Researcher: The target's only tyrosine sits on a helix, in a site that mixes acidic and hydrophobic side chains. The protein is a DUF3253 domain-containing protein from Christiangramia, possibly just one domain of it, and the binder is a nanobody, numbered sequentially along its chain.

Target: MKDEHLEIKGLIEEISDQRKSNDSSFCPSEIARIYFDENWRDGMDMVRIVADELVKENKLITLQNGVLIQDLPSEAKGPIRLKRKD

Starting nanobody: EVQLVESGGGLVQAGGSLRLSCVASGITGDLLVMAWYRQPPGNERDWVATIKQSSSDYADSVKGRFTVSRDNAKNTLYLQMNSLEPEDTATYYCWDKVRKIWGQGTLVTVSS

A model of the two together, with the target as the first chain:
Amino acid sequence: MKDEHLEIKGLIEEISDQRKSNDSSFCPSEIARIYFDENWRDGMDMVRIVADELVKENKLITLQNGVLIQDLPSEAKGPIRLKRKD
Amino acid sequence: EVQLVESGGGLVQAGGSLRLSCVASGITGDLLVMAWYRQPPGNERDWVATIKQSSSDYADSVKGRFTVSRDNAKNTLYLQMNSLEPEDTATYYCWDKVRKIWGQGTLVTVSS
């Protein structure tokens, strides 16, 4: 729902801000576990779709195997990490 | 520094009610995802409820009896506990899931 979308977006923004001081990335599953608890696997697609928006706004970058990729979080195959864009 | 302080615990007879509060200080923004846990004497902490900005979820053992709510203007989380049972006896903790901060706990004792 729209409320969930906005709440997850705010959560991603907060976590990315917390990680900026250590220049560290985070996994979408970390967001899903916070928001969806034991149902986190079912929420993974939504977290990636919401993260797409932040990438399009130039607030996040997507990493895979330690390197920047151009695919959106929802389009990337396999594990990814997200990081605040400097 | 962000701190969580619970209050409202005490002794109550079975069937009674209590309302717990958790006040967050040092926050520069809204509380995002918060939870209540409880630790019965001699046991591990158990999840009780999670509250998000527009929804909440409950452990089966408290569903229908407990209600979690928030007052964002006061940065305060509440737990309304009704129809209390002796098995609800525990120290109740507030947990900020985003910032990973526990409160100090407030003891609830339900007598039979």
């Amino acid at each position: 729902m729209k409320d969930e979308h906005l709440e997850i977006k705010g959560l991603i923004e907060e976590i990315s801000d917390q990680r900026k001081s250590n220049d560290s990335s985070f996994c979408p599953s970390e967001i899903a576990r916070i928001y969806f608890d034991e149902n986190w696997r079912d929420g993974m697609d939504m977290v990636r779709i919401v993260a797409d928006e932040l990438v399009k706004e130039n607030k996040l970058i997507t990493l895979q195997n330690g390197v920047l990729i151009q695919d959106l979080p929802s389009e990337a195959k396999g594990p990814i990490r997200l990081k605040r864009k400097d | 520094e962000v701190q969580l302080v619970e209050s409202g615990g005490g002794l109550v007879q079975a069937g009674g009610s209590l309302r717990l509060s958790c006040v967050a200080s040092g926050i520069t923004g809204d509380l995002l995802v918060m939870a209540w846990y409880r630790q019965p004497p001699g046991n591990e902490r158990d999840w009780v409820a999670t509250i998000k900005q527009s929804s909440s979820d409950y452990a089966d053992s408290v569903k229908g009896r407990f209600t979690v709510s928030r007052d964002n203007a006061k940065n305060t989380l509440y737990l309304q506990m009704n129809s209390l049972e002796p098995e609800d006896t525990a120290t109740y903790y507030c947990w900020d899931k985003v910032r990973k901060i526990w409160g100090q706990g407030t003891l609830v004792t339900v007598s039979s």

Modeller: Every structure and change in binding here comes from computer prediction, with nothing measured at the bench. Each mutant is built on the best design so far and compared with it.

Researcher: What do L32->Y and V33->A do in the nanobody's CDR1?

Modeller: That mutant ranks far lower. L32 lies against target L11 and E14, and V33 against target I34. The mutant has no reliable placement, but enlarging one side chain while trimming its neighbour may spoil the fit to this hydrophobic patch.

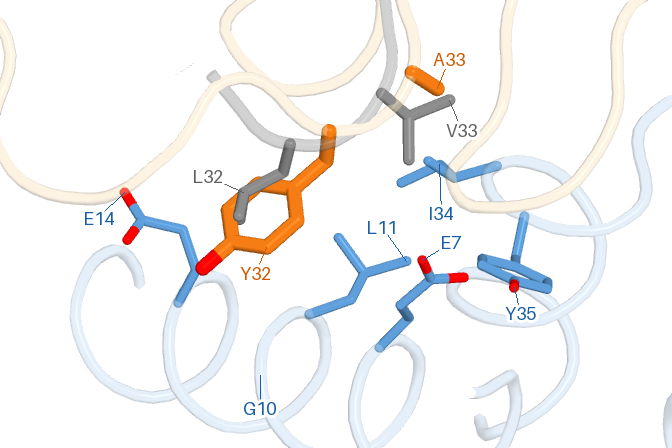
L32->Y and V33->A near target L11, E14 and I34, with old side chains gray, new ones orange and target residues blue. Dashes in these pictures mark polar contacts in a single prediction; a bond that most other predictions lack is treated as absent in the text.

Researcher: And V33->A with Q53->L in CDR2?

Modeller: It ranks much worse, with its position uncertain. Alanine may be too short to reach target I34 as valine does, and leucine removes a polar group beside target E7.

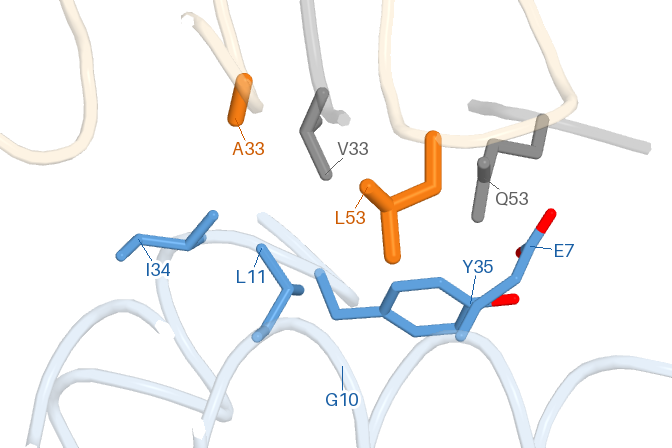
Q53->L and V33->A near target E7, I34 and Y35.

Researcher: What about Q53->L with K100->G in CDR3?

Modeller: The pair is predicted to diminish binding sharply. L53 still meets target E7 and adds a backbone hydrogen bond to it, while position 100 has no consistent contact either way. Other contacts shift: V33 leaves target I34, and S54 loses a hydrogen bond to target E7, possibly outweighing the gains.

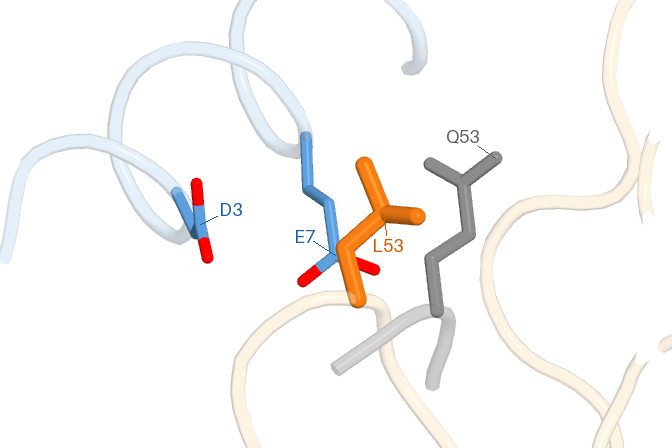
Q53->L beside target D3 and E7.

Researcher: Suppose the substitutions are K52->Y in CDR2 and K97->N in CDR3?

Modeller: The ranking is far lower, and no trustworthy complex emerges. K52 hydrogen-bonds to the backbone of target Y35. K97 does the same at target I34 and forms a salt bridge with target D37. Neither replacement offers lysine's flexible, positively charged tip.

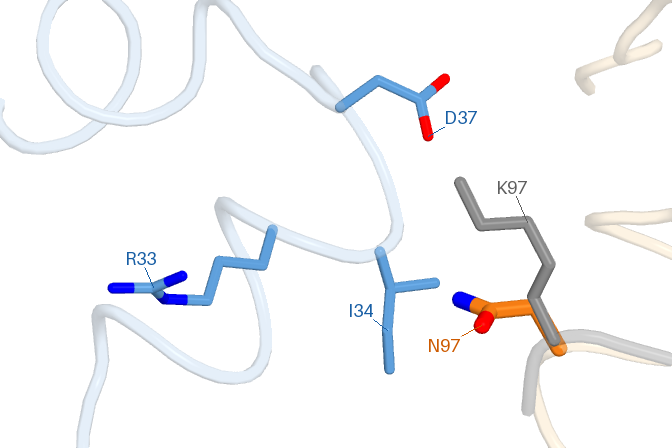
K97->N, overlaid on the earlier design's pose, near target I34 and D37.

Researcher: How does K97->Q fare with K100->H?

Modeller: It ranks far worse, again without a dependable placement. Glutamine is longer than asparagine but still neutral, so losing the salt bridge to target D37 is a plausible cause. The K100 substitution may contribute too.

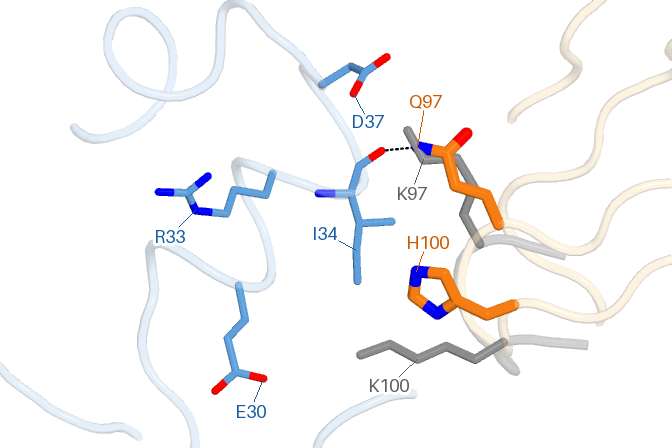
K97->Q and K100->H near target R33, I34 and D37.

Researcher: What about D30->R in CDR1 with V98->P in CDR3?

Modeller: This mutant ranks higher and becomes the best design so far. Position 30 goes from no regular contact to grazing target L6. P98 keeps valine's contact with target L11, adds I34, and hydrogen-bonds through its backbone to Q18. Nanobody R99 also settles against target E14. A stiffer loop could help, as could a positive charge facing an acidic surface.

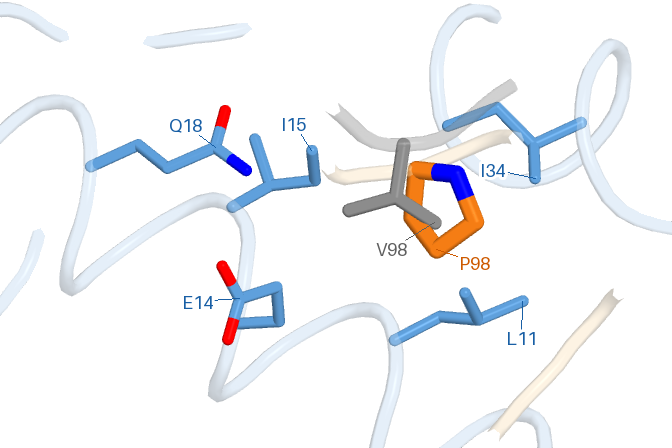
V98->P among target L11, I15, Q18 and I34.

Researcher: With those carried forward, what do L31->P in CDR1 and S54->G in CDR2 do?

Modeller: They are predicted to diminish binding greatly, and the geometry is unresolved. L31 makes no lasting contact and S54 only brushes target D3, so contacts explain little. Proline and glycine may alter the loops' shapes.

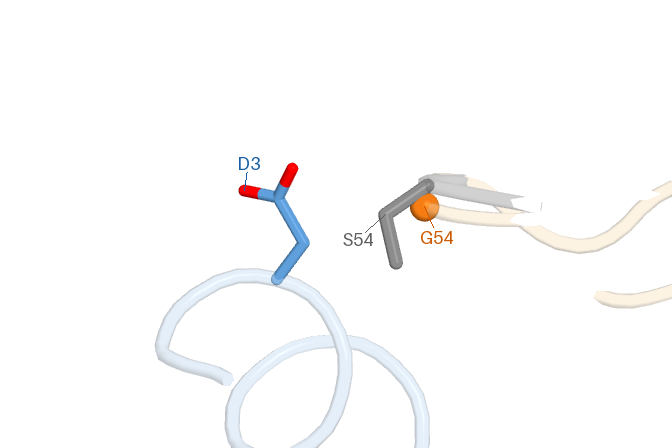
S54->G beside target D3.

Researcher: And L32->R, K52->Y and Q53->Y together?

Modeller: That combination ranks much lower and cannot be placed with confidence. Arginine puts a charge where leucine covers target G10, L11 and E14. The tyrosines bring bulky rings where K52 meets target Y35 and Q53 meets target D3 and E7, which may crowd the interface.

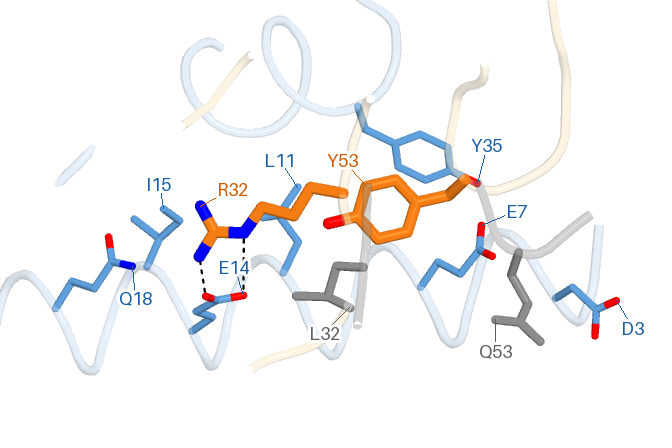
L32->R and Q53->Y near target D3, E7, L11 and E14.

Researcher: What happens with L31->R, K97->Y and R99->N?

Modeller: The mutant ranks far worse, with no clear binding position. L31 has no steady partner, but K97 and R99 form salt bridges with target D37 and E14. Neutral replacements can make neither, a likely cost.

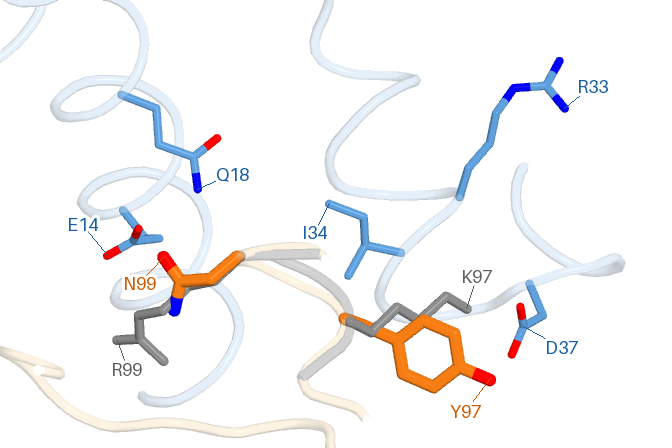
K97->Y and R99->N, overlaid on the earlier design's pose, near target E14 and D37.

Researcher: What if R30->D and P98->V are combined with K100->E?

Modeller: It ranks far lower. D30 loses the light touch on target L6, and V98 gives up target I34 and Q18, though it meets E14. E100 has no stable contact, but added negative charge may be unwelcome near this acidic site.

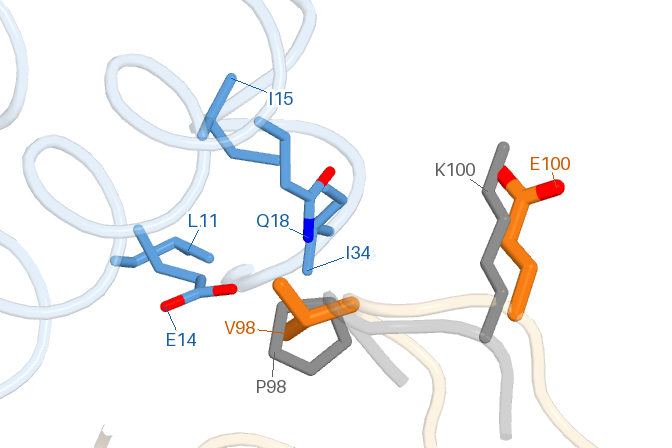
P98->V and K100->E near target L11, E14, Q18 and I34.

Researcher: How about L32->F, K97->R and R99->K?

Modeller: These are predicted to diminish binding substantially. F32 touches the same target residues as leucine, and both salt bridges survive. P98 loses its backbone hydrogen bond to target Q18, but the contacts hardly explain so large a drop.

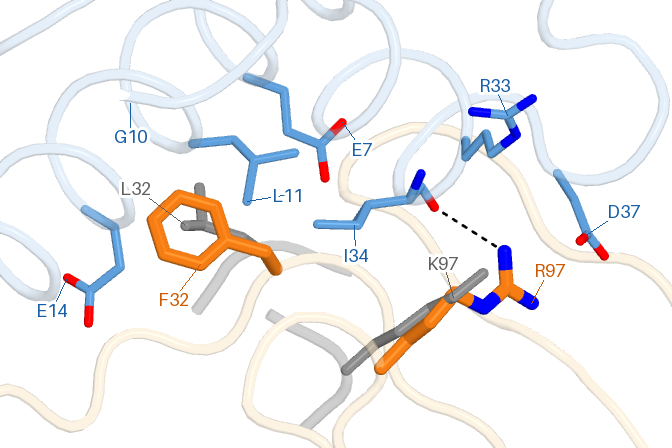
L32->F and K97->R near target L11, E14, I34 and D37.

Researcher: And L32->D, V33->R and K97->G?

Modeller: That mutant ranks much worse, and its placement is unreliable. Two charges replace hydrophobic side chains facing target L11, I34 and Y35, where burying them is probably costly. Glycine also removes the side chain that reaches target D37.

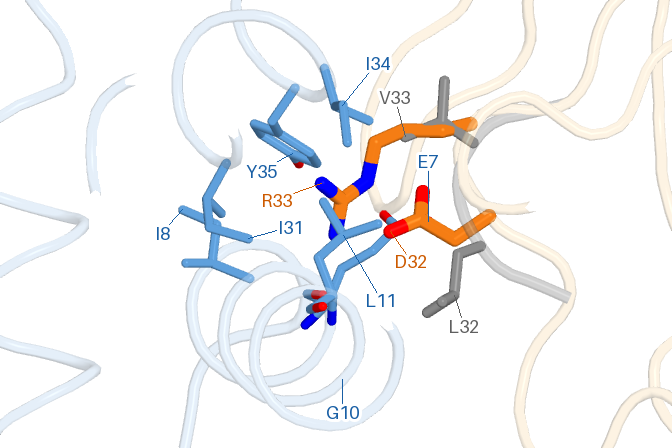
V33->R and L32->D, overlaid on the earlier design's pose, near target L11, I34 and Y35.

Researcher: What do L32->I, S54->I and P98->T give?

Modeller: A mutant that ranks better, so all three carry forward. I32 stays on target L11 and E14 but leaves G10. Where serine skims target D3, I54 rests against D3, L6 and E7, with a backbone hydrogen bond to E7. T98 trades target L11 and I34 for I15 and hydrogen-bonds to Q18. Nanobody R30 gains a salt bridge to target E13 and a backbone hydrogen bond to E14. Fuller coverage of this helix may explain the gain, though no substitution is isolated.

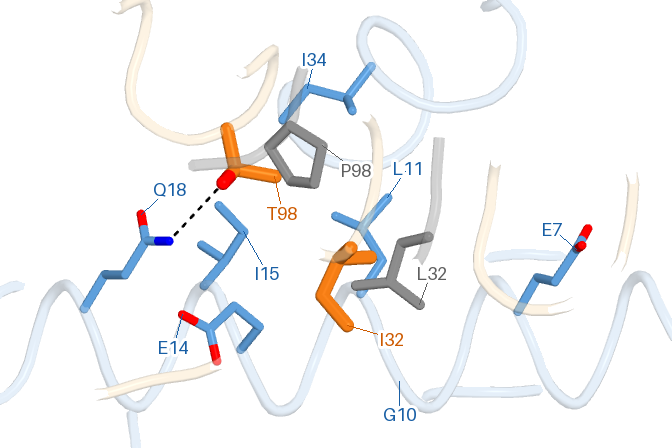
P98->T and L32->I near target L11, E14, I15 and Q18.

Researcher: From there, what about K52->L, I54->K and K97->L?

Modeller: The ranking is far worse, with no credible pose. Leucine side chains cannot hydrogen-bond to the backbone of target Y35 and I34, or pair with D37. Lysine at 54 may also suit target L6 less well than isoleucine.

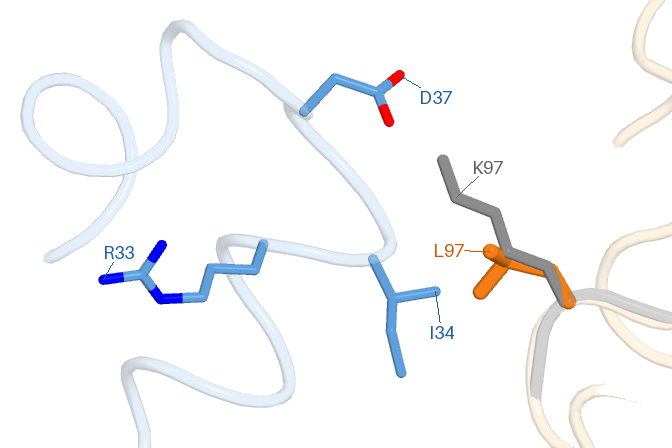
K97->L, overlaid on the earlier design's pose, near target I34 and D37.

Researcher: And K52->M with R99->Q?

Modeller: They are predicted to diminish binding markedly. M52 keeps lysine's contact with target E7 and Y35 but loses the hydrogen bond to the Y35 backbone. Q99 gives up the salt bridge to target E14 and merely grazes Q18. R30 switches from target E13 to E14, which apparently does not make up for two lost positive charges.

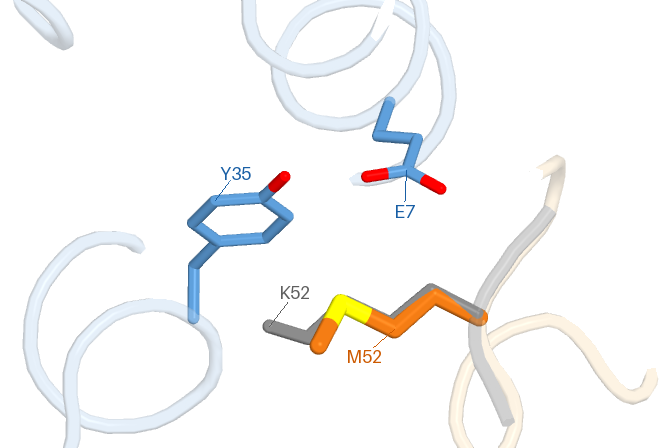
K52->M beside target E7 and Y35.

Researcher: What about V33->F with S56->T in CDR2?

Modeller: This pair is predicted to boost binding and joins the best design so far. Valine touches only target I34 in the preceding design, whereas F33 reaches Y35 too. I32 regains target G10, while R30 loses its E13 salt bridge. Position 56 has no persistent contact before or after, so the ring filling a hydrophobic patch is the likelier explanation, though unproven.

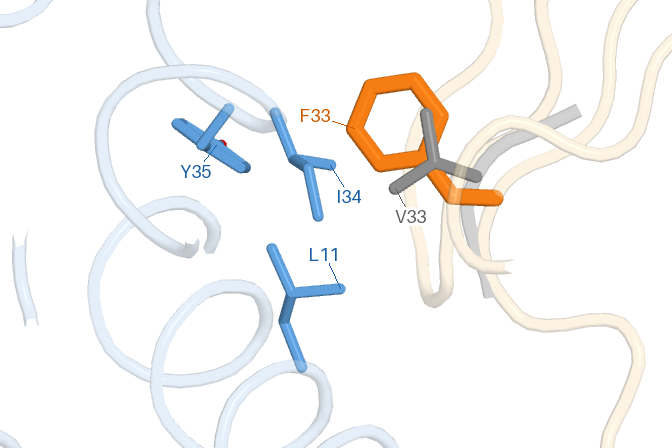
V33->F near target L11, I34 and Y35.

Researcher: How do Q53->I, I54->S and T98->V fare?

Modeller: They rank far lower. I53 sits closer against target E7 and G10 than glutamine, but S54, despite hydrogen-bonding to E7, no longer covers D3 and L6. V98 lacks threonine's hydroxyl, losing the hydrogen bond to target Q18 and making only glancing contacts. K52 also leaves target Y35. These losses probably outweigh the gain.

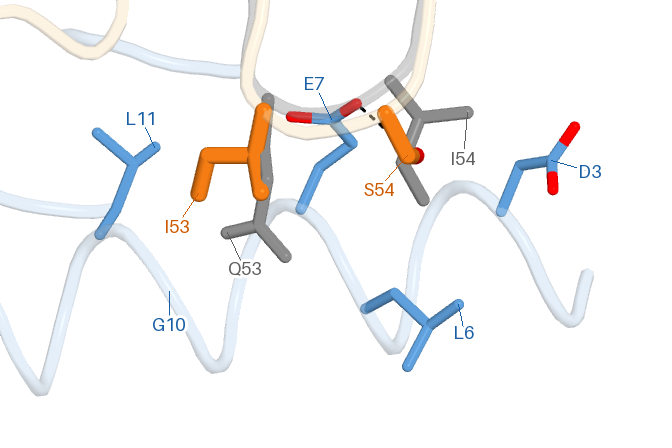
I54->S and Q53->I near target D3, L6, E7 and G10.

Researcher: Which design is best overall?

Modeller: The one carrying D30->R, L32->I, V33->F, S54->I, S56->T and V98->T. It ranks far higher than the start, and its predicted interface is confident.

Final nanobody: EVQLVESGGGLVQAGGSLRLSCVASGITGRLIFMAWYRQPPGNERDWVATIKQISTDYADSVKGRFTVSRDNAKNTLYLQMNSLEPEDTATYYCWDKTRKIWGQGTLVTVSS

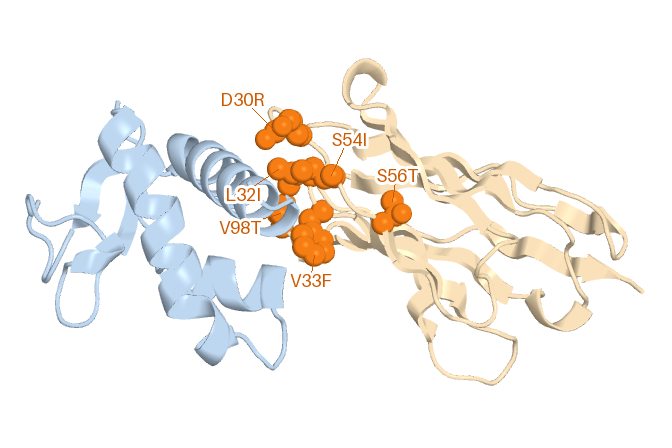
The whole final complex, with the target pale blue, the nanobody pale orange and side chains that differ from the start as orange spheres.

Researcher: So what does this target want from a binder?

Modeller: The predictions favor a hydrophobic centre with polar contacts around it. In the centre, nanobody I32 covers target G10, L11 and E14, and F33 meets target I34 and Y35. Along the helix, I54 covers target D3, L6 and E7, S55 hydrogen-bonds to E7, and the small, polar T98 fits against I15 while bonding to Q18.

They also favor positive side chains: K97 for target D37 and the I34 backbone, R99 for E14, and K52 beside E7 and Y35, with R30 adding a backbone bond to E14.

Mutants that replace K52, K97 or R99, put a charge or an aromatic ring at 32, or put alanine or arginine at 33 all rank far lower. Those are the changes to avoid, although each comes with other substitutions, so its individual cost is uncertain.